Target, a DUF3168 domain-containing protein from Rhizobiaceae: MSDASFELQVAIVALLKNDPTLTALIGGRVYDHVPRDPATNKVTATFPYVSLGPDQELPEAADCVRATEFALQIDAWSREPGFPEVKKVARAVEDALHEVEFPLPGNAMVYFEYDGRRVFRDPDGLTSQAAMTFRAGIDKA

Starting design, a 67-residue minibinder: SRIAELEKALREVRNRIAFYERPYRERRAKRPLTPEQAKSLRYVIAELRKFRAEFFALRRQLKEARQ

Folding the sequences together gives this model.
């Protein structure tokens, strides 16, 4: 499989699940699809956890340049009072992806950049979220 | 010392990566590209891939030297 978006997701999940600092906070709780009760649509995941947010593939620059750019979001979630836990998890995600090799079997990382985060409380008043944004440039095989 | 030489080499490669990341983003954003711009973008991509590989090789050597 050579799809760059798929390979990037697989690499990110593997890096996050294998990072000791992050796993000490969240275990293996990195979700593409956050567990929910189908009857109530309420989240059933143990907090804290990390989920993959939206990603966006930007169009290729030209036919003869097989490089593309992705904008992606990774979210940390906490139900501890205040923001300290969600900030700790977010920092651990940032550090787990900082200056690391991304195993992309059919593609090559050109650059990977952390663009920052926003920390806020969900409307339910109980859940804190850190929405982290990243940019990646990938040279397609 | 070996560690100091590796730390210097690592800083230099990190600087090379940063040097090419800005023009990569600028050239990547332009559309459509002329043939000259596409050639320039391929050059920058090749340089970034090369220096990223060197960066991680140096980091492995530094980790080994500190053990």

The site comprised strands and loops of the target, with a hydrophobic patch around Val110 and Tyr111 flanked by the acidic Glu69, Glu99, Glu101, Glu113 and Asp139. The binder met it with two helices and their connecting loop. All structures and binding outcomes described here were computed, not measured.

In trial 1, carrying Tyr24 to Trp and Arg49 to Pro, the binder was predicted to bind less well than the start. Trp24 kept target Tyr111 but traded Val110 and Gly137 for Glu69. Pro49 gave up a salt bridge to target Asp139 and may have distorted helix 2. Either mutation could have been responsible.

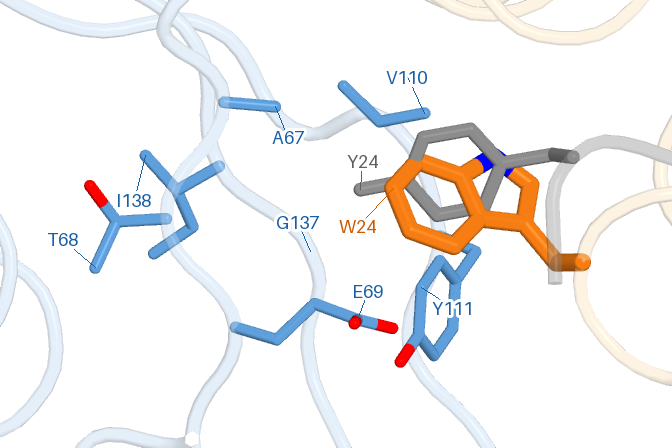
Tyr24 to Trp near target Glu69, Val110 and Tyr111, with the old side chain gray, the new one orange and target residues blue. Only one of the repeated predictions is pictured each time, with dashes for its possible hydrogen bonds; the text goes by what most predictions agree on, which may be fewer bonds.

With Arg52 to Lys and Arg60 to Met in trial 2, modelled binding deteriorated sharply. In helix 2, Arg52 had hydrogen-bonded to the backbone of target Val100 and rested on Met109 and Val110, while Arg60 had paired with target Glu101. The variant could not be placed reliably, so its contacts were unknown.

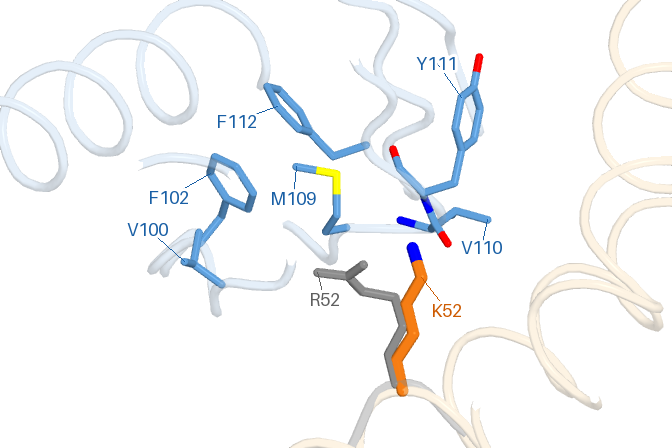
Arg52 to Lys, overlaid on the earlier pose, near target Val100, Met109 and Val110.

For the Arg31 to Trp and Phe56 to Lys variant of trial 3, predicted binding fell steeply. Loop residue Arg31 had hydrogen-bonded to the backbone of target Pro59 and Glu60, and Phe56 in helix 2 had covered target Glu99, Val100 and Glu101. No dependable complex emerged to show what replaced these contacts.

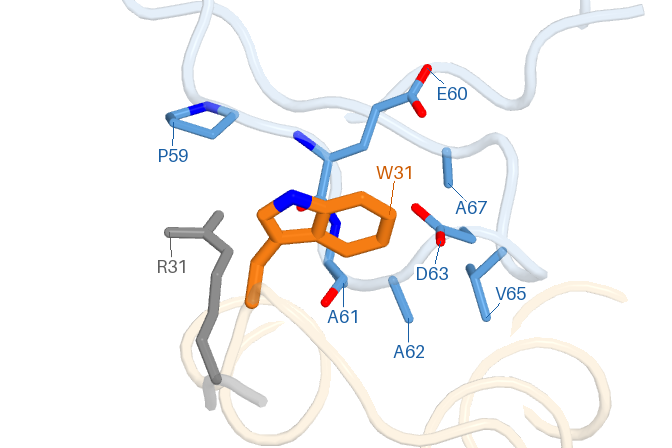
Arg31 to Trp, overlaid on the earlier pose, near target Pro59, Glu60 and Ala61.

In trial 4, the prediction for Glu21 to Arg and Arg42 to Leu was a gain. Position 21 in helix 1 left target Tyr111 and just grazed Glu113. Leu42 in helix 2 kept target Val65 but lost a backbone hydrogen bond to Cys64. Removing a negative charge near an acidic surface may have helped. Both mutations were carried forward.

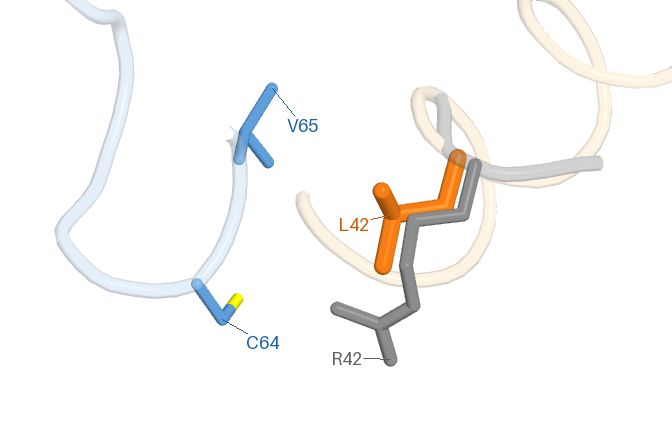
Arg42 to Leu beside target Cys64 and Val65.

Leu42 to Gln with Phe55 to Tyr, in trial 5, seemed to diminish predicted affinity. Gln42 restored the hydrogen bond to target Cys64, and Tyr55 added one to target Glu99, each retaining its packing. These contacts did not explain the loss.

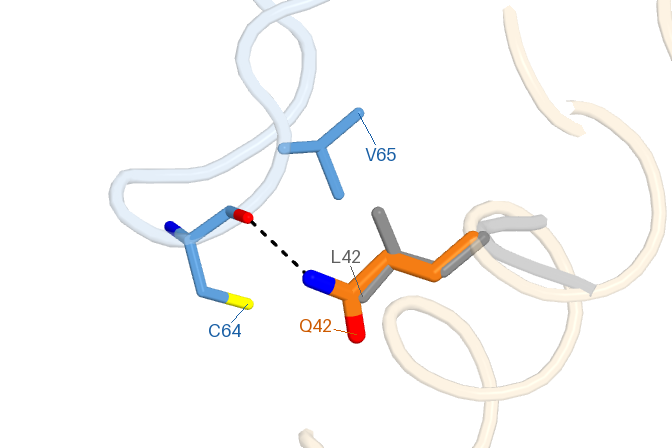
Leu42 to Gln beside target Cys64 and Val65.

In trial 6, Arg21 to Met and Pro32 to Arg were expected to make a tighter binder than the running best. Met21 lay against target Tyr111, a plausible partner for a flexible nonpolar side chain, where arginine had only brushed Glu113. Loop position 32 had no persistent target contact before or after, though it could have acted indirectly. This variant became the running best.

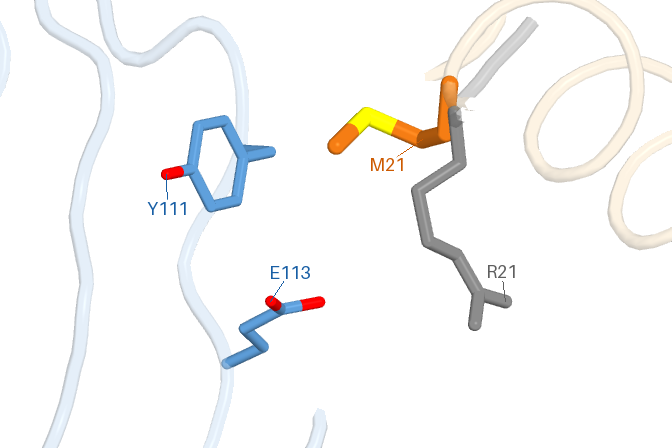
Arg21 to Met near target Tyr111 and Glu113.

Carrying Ile45 to Val and Phe56 to Leu, the binder of trial 7 was greatly impaired in modelled binding. Val45 in helix 2 kept target Asp139 but lost Ala67, and Leu56 kept target Val100 and Glu101 but lost Glu99. The smaller side chains probably filled the interface less completely.

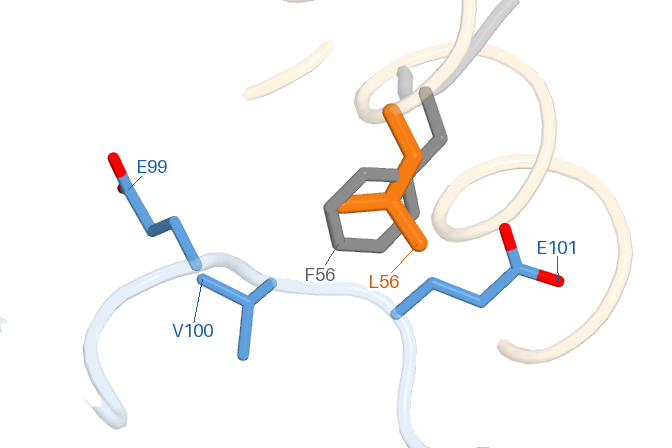
Phe56 to Leu near target Glu99, Val100 and Glu101.

With Leu48 to Phe and Phe56 to His in trial 8, computed binding deteriorated markedly versus the running best. Leu48 in helix 2 had sat on target Val110. Extra bulk there, or a smaller, more polar ring at 56, may have fitted poorly, but the binder's placement was too uncertain to tell.

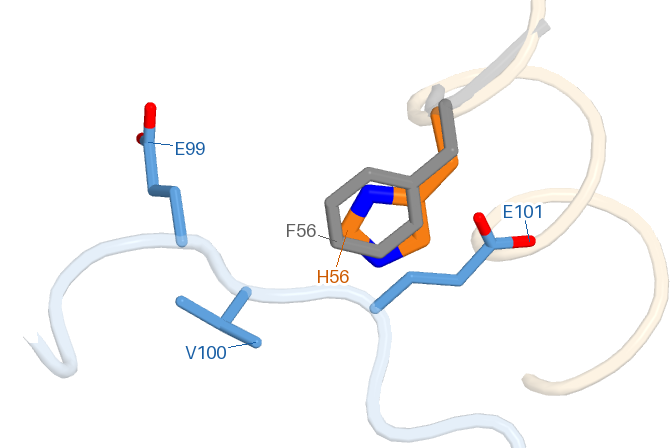
Phe56 to His, overlaid on the earlier pose, near target Glu99, Val100 and Glu101.

For the Met21 to Tyr and Arg52 to Tyr variant of trial 9, binding was predicted to be much weaker. Tyr21 kept target Tyr111 and added a hydrogen bond to Glu113. Tyr52 held target Val100 and Met109 but lost Glu101, whose backbone the arginine had also bound. Binder Tyr24 meanwhile parted from target Glu69. These losses may have outweighed the new bond.

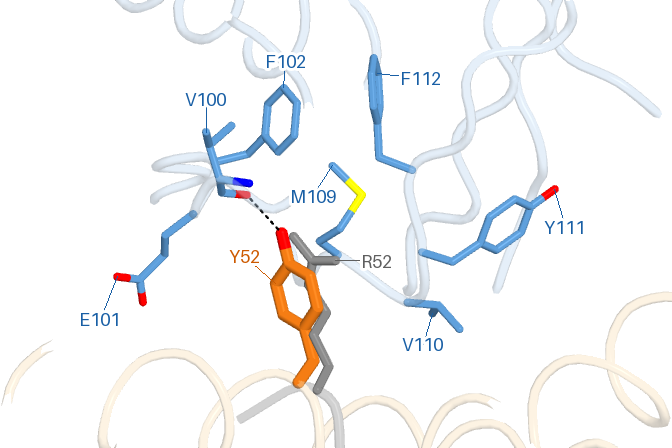
Arg52 to Tyr near target Val100, Glu101 and Met109.

In trial 10, the prediction for Arg14 to Glu and Phe56 to Ala was a large loss. The charge reversal in helix 1 removed a salt bridge to target Glu99 and may have introduced repulsion. Ala56 reached only Glu101 of the target loop that phenylalanine had covered.

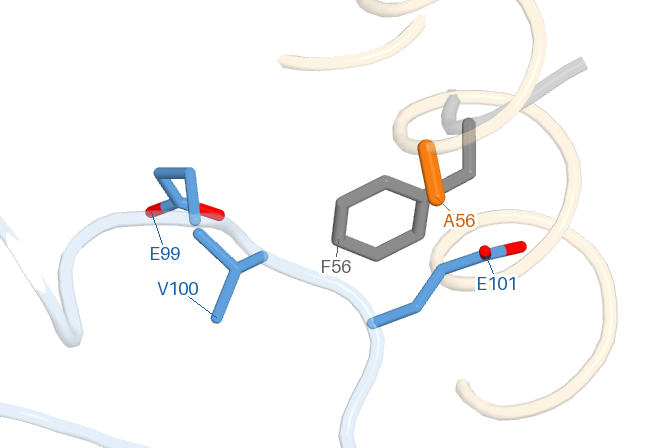
Phe56 to Ala near target Glu99, Val100 and Glu101.

Arg28 to Met with Leu42 to Arg, in trial 11, seemed to enhance predicted affinity. In helix 1, Arg28 had by then touched only target Glu69, whereas Met28 lay along Ala67, Thr68 and Glu69. Leu42 had been skimming target Cys64; the restored arginine contacted Val65 and formed a salt bridge with Asp139. Broader packing and charge pairing may both have contributed, and both mutations were kept.

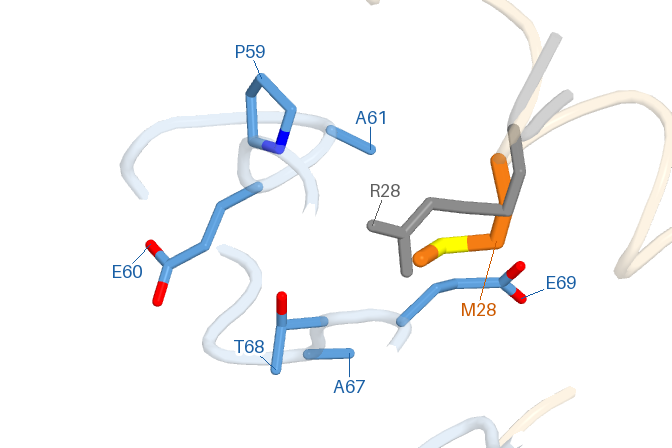
Arg28 to Met near target Ala67, Thr68 and Glu69.

In trial 12, Arg27 to Leu and Phe56 to Lys were expected to make a much looser binder. Position 27 in helix 1 had no lasting target contact in either form. Lys56 retained only target Glu101, and binder Arg60 lost its salt bridge to that residue, so the missing ring was the likelier cause.

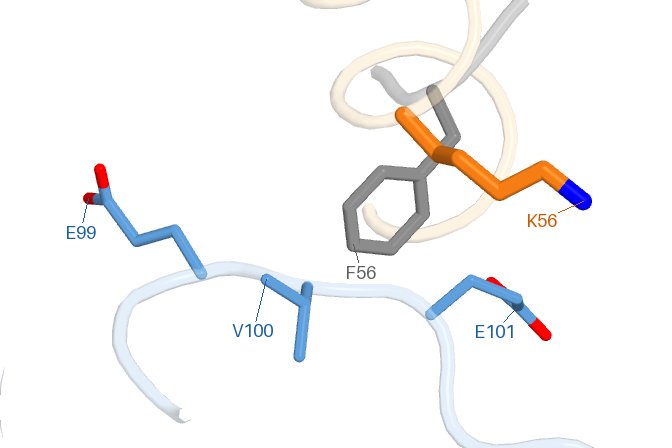
Phe56 to Lys near target Glu99, Val100 and Glu101.

Carrying Ile45 to Asn and Arg49 to Leu, the binder of trial 13 was severely impaired in predicted binding. Both original residues had engaged target Asp139, but the binder now sat differently, with both replacements against target Cys64. A polar residue at 45 may have undermined the original packing.

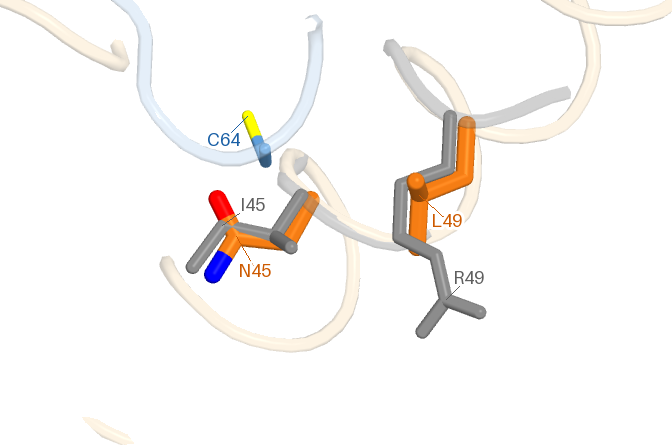
Ile45 to Asn and Arg49 to Leu near target Cys64, with the old binder overlaid on the new pose.

With Arg49 to Leu and Arg59 to Ala in trial 14, modelled binding held about steady, and the running best was retained. Leu49 kept target Ala108 and exchanged the Asp139 salt bridge for contact with Val110, while Ala59 in helix 2 let go of target Glu99. Both salt bridges thus appeared dispensable, pointing toward Asn45 as the main problem in trial 13.

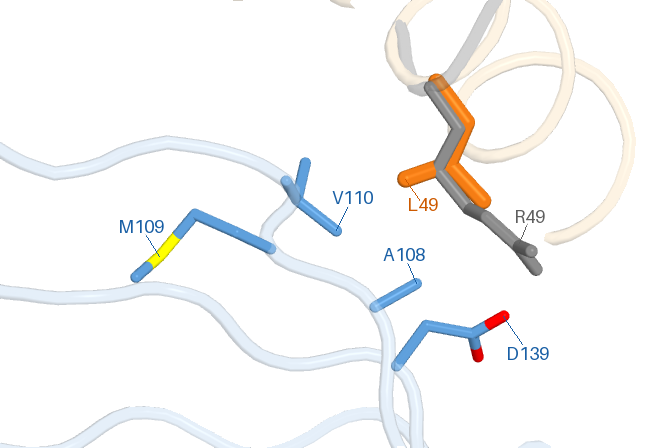
Arg49 to Leu near target Ala108, Val110 and Asp139.

For the Arg14 to Tyr and Arg59 to Asp variant of trial 15, computed binding deteriorated. Both arginines had formed salt bridges with target Glu99; Tyr14 scarcely reached it, and Asp59 made no stable contact. Since Ala59 had been tolerated, losing Arg14 as well, or placing an acid near the target glutamate, probably accounted for the difference.

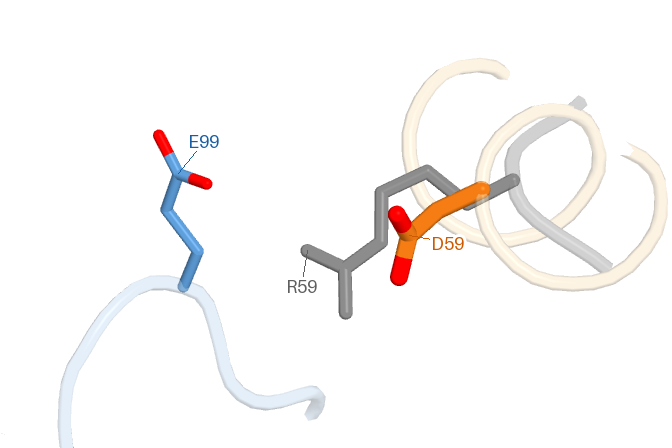
Arg59 to Asp near target Glu99.

In trial 16, the prediction for Leu33 to Phe and Arg52 to Leu was a large loss. Loop residue Leu33 had rested on target Ala61 and Ala62. A leucine side chain at 52 could not donate arginine's hydrogen bond to target Val100, but without a reliable complex this explanation remained tentative.

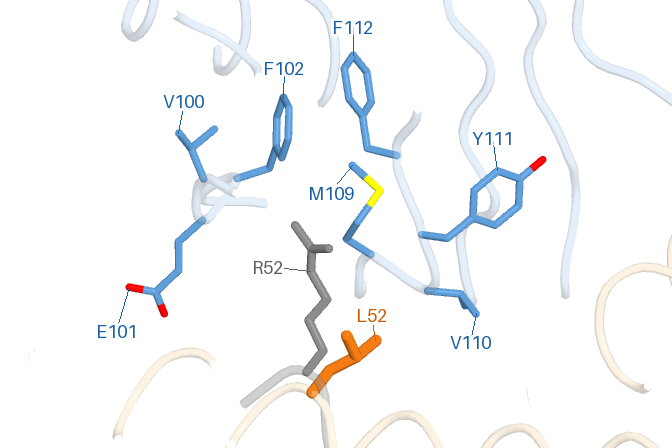
Arg52 to Leu, overlaid on the earlier pose, near target Val100 and Met109.

Tyr24 to Ser with Ile45 to Val, in trial 17, seemed to diminish predicted affinity greatly. Ser24 kept target Tyr111 but lost Val110 and the hydrogen bond to Glu69. Val45 added target Ala67 and Val110 to Asp139. The contacts implicated the lost ring, although Val45 had also accompanied a large loss in trial 7.

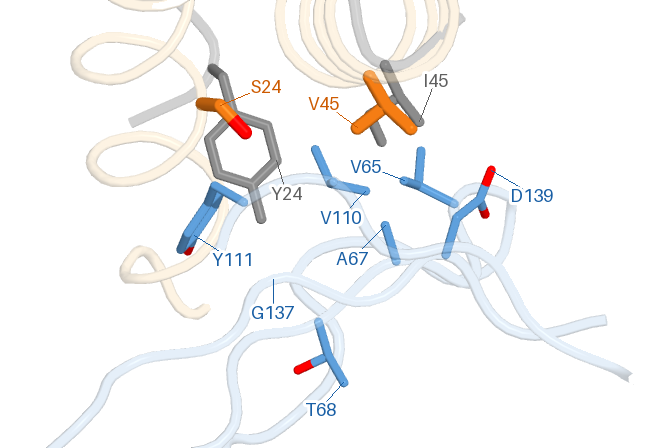
Tyr24 to Ser and Ile45 to Val near target Ala67, Val110, Tyr111 and Asp139.

In trial 18, Arg14 to Lys and Leu48 to Phe were expected to make a far looser binder. Lys14 preserved the salt bridge to target Glu99 and Phe48 still met target Val110, while binder Tyr24 lost its hydrogen bond to target Glu69. Crowding by the larger ring was possible, but the contacts hardly explained so large a drop.

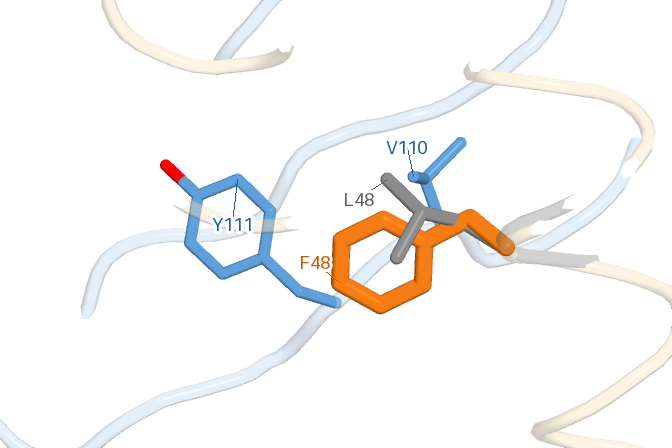
Leu48 to Phe near target Val110 and Tyr111.

The best design overall came from trial 11 and was predicted to bind far better than the start, with a confidently modelled interface. It carried Glu21 to Met, Arg28 to Met and Pro32 to Arg, position 42 having returned to arginine.

Final design: SRIAELEKALREVRNRIAFYMRPYRERMAKRRLTPEQAKSLRYVIAELRKFRAEFFALRRQLKEARQ

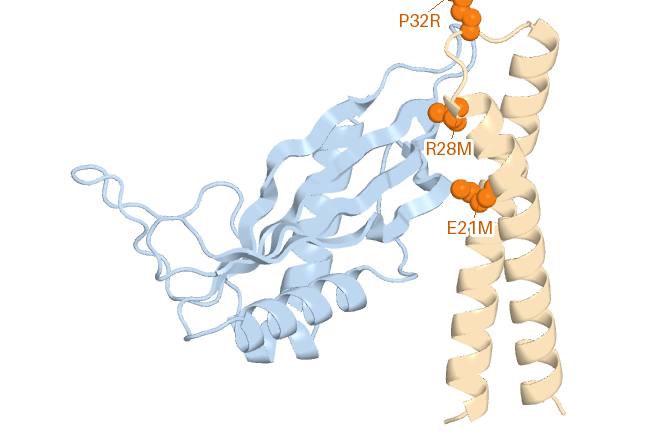
The final complex, with the target pale blue, the binder pale orange and side chains that differ from the start as orange spheres.

Overall, the predictions favored nonpolar packing on the target's strands, bordered by positive side chains facing its acids, although paired mutations left individual roles inferred. In helix 1, they favored Met21 on target Tyr111, Met28 along target Ala67 to Glu69, and Tyr24 spanning target Glu69, Val110 and Tyr111. In helix 2, they favored aliphatic Ile45 and Leu48, Arg52 bonded to the backbone of target Val100, and, most consistently, the Phe56 ring across target Glu99 to Glu101. Binder Arg14 and Arg42 supplied charge partners for target Glu99 and Asp139, respectively, whereas Arg49 and Arg59 appeared replaceable. The predictions disfavored binders with smaller or polar residues at 45 or 56, serine or tryptophan at 24, phenylalanine at 48, proline at 49, substitutes for Arg52, or acids facing target Glu99.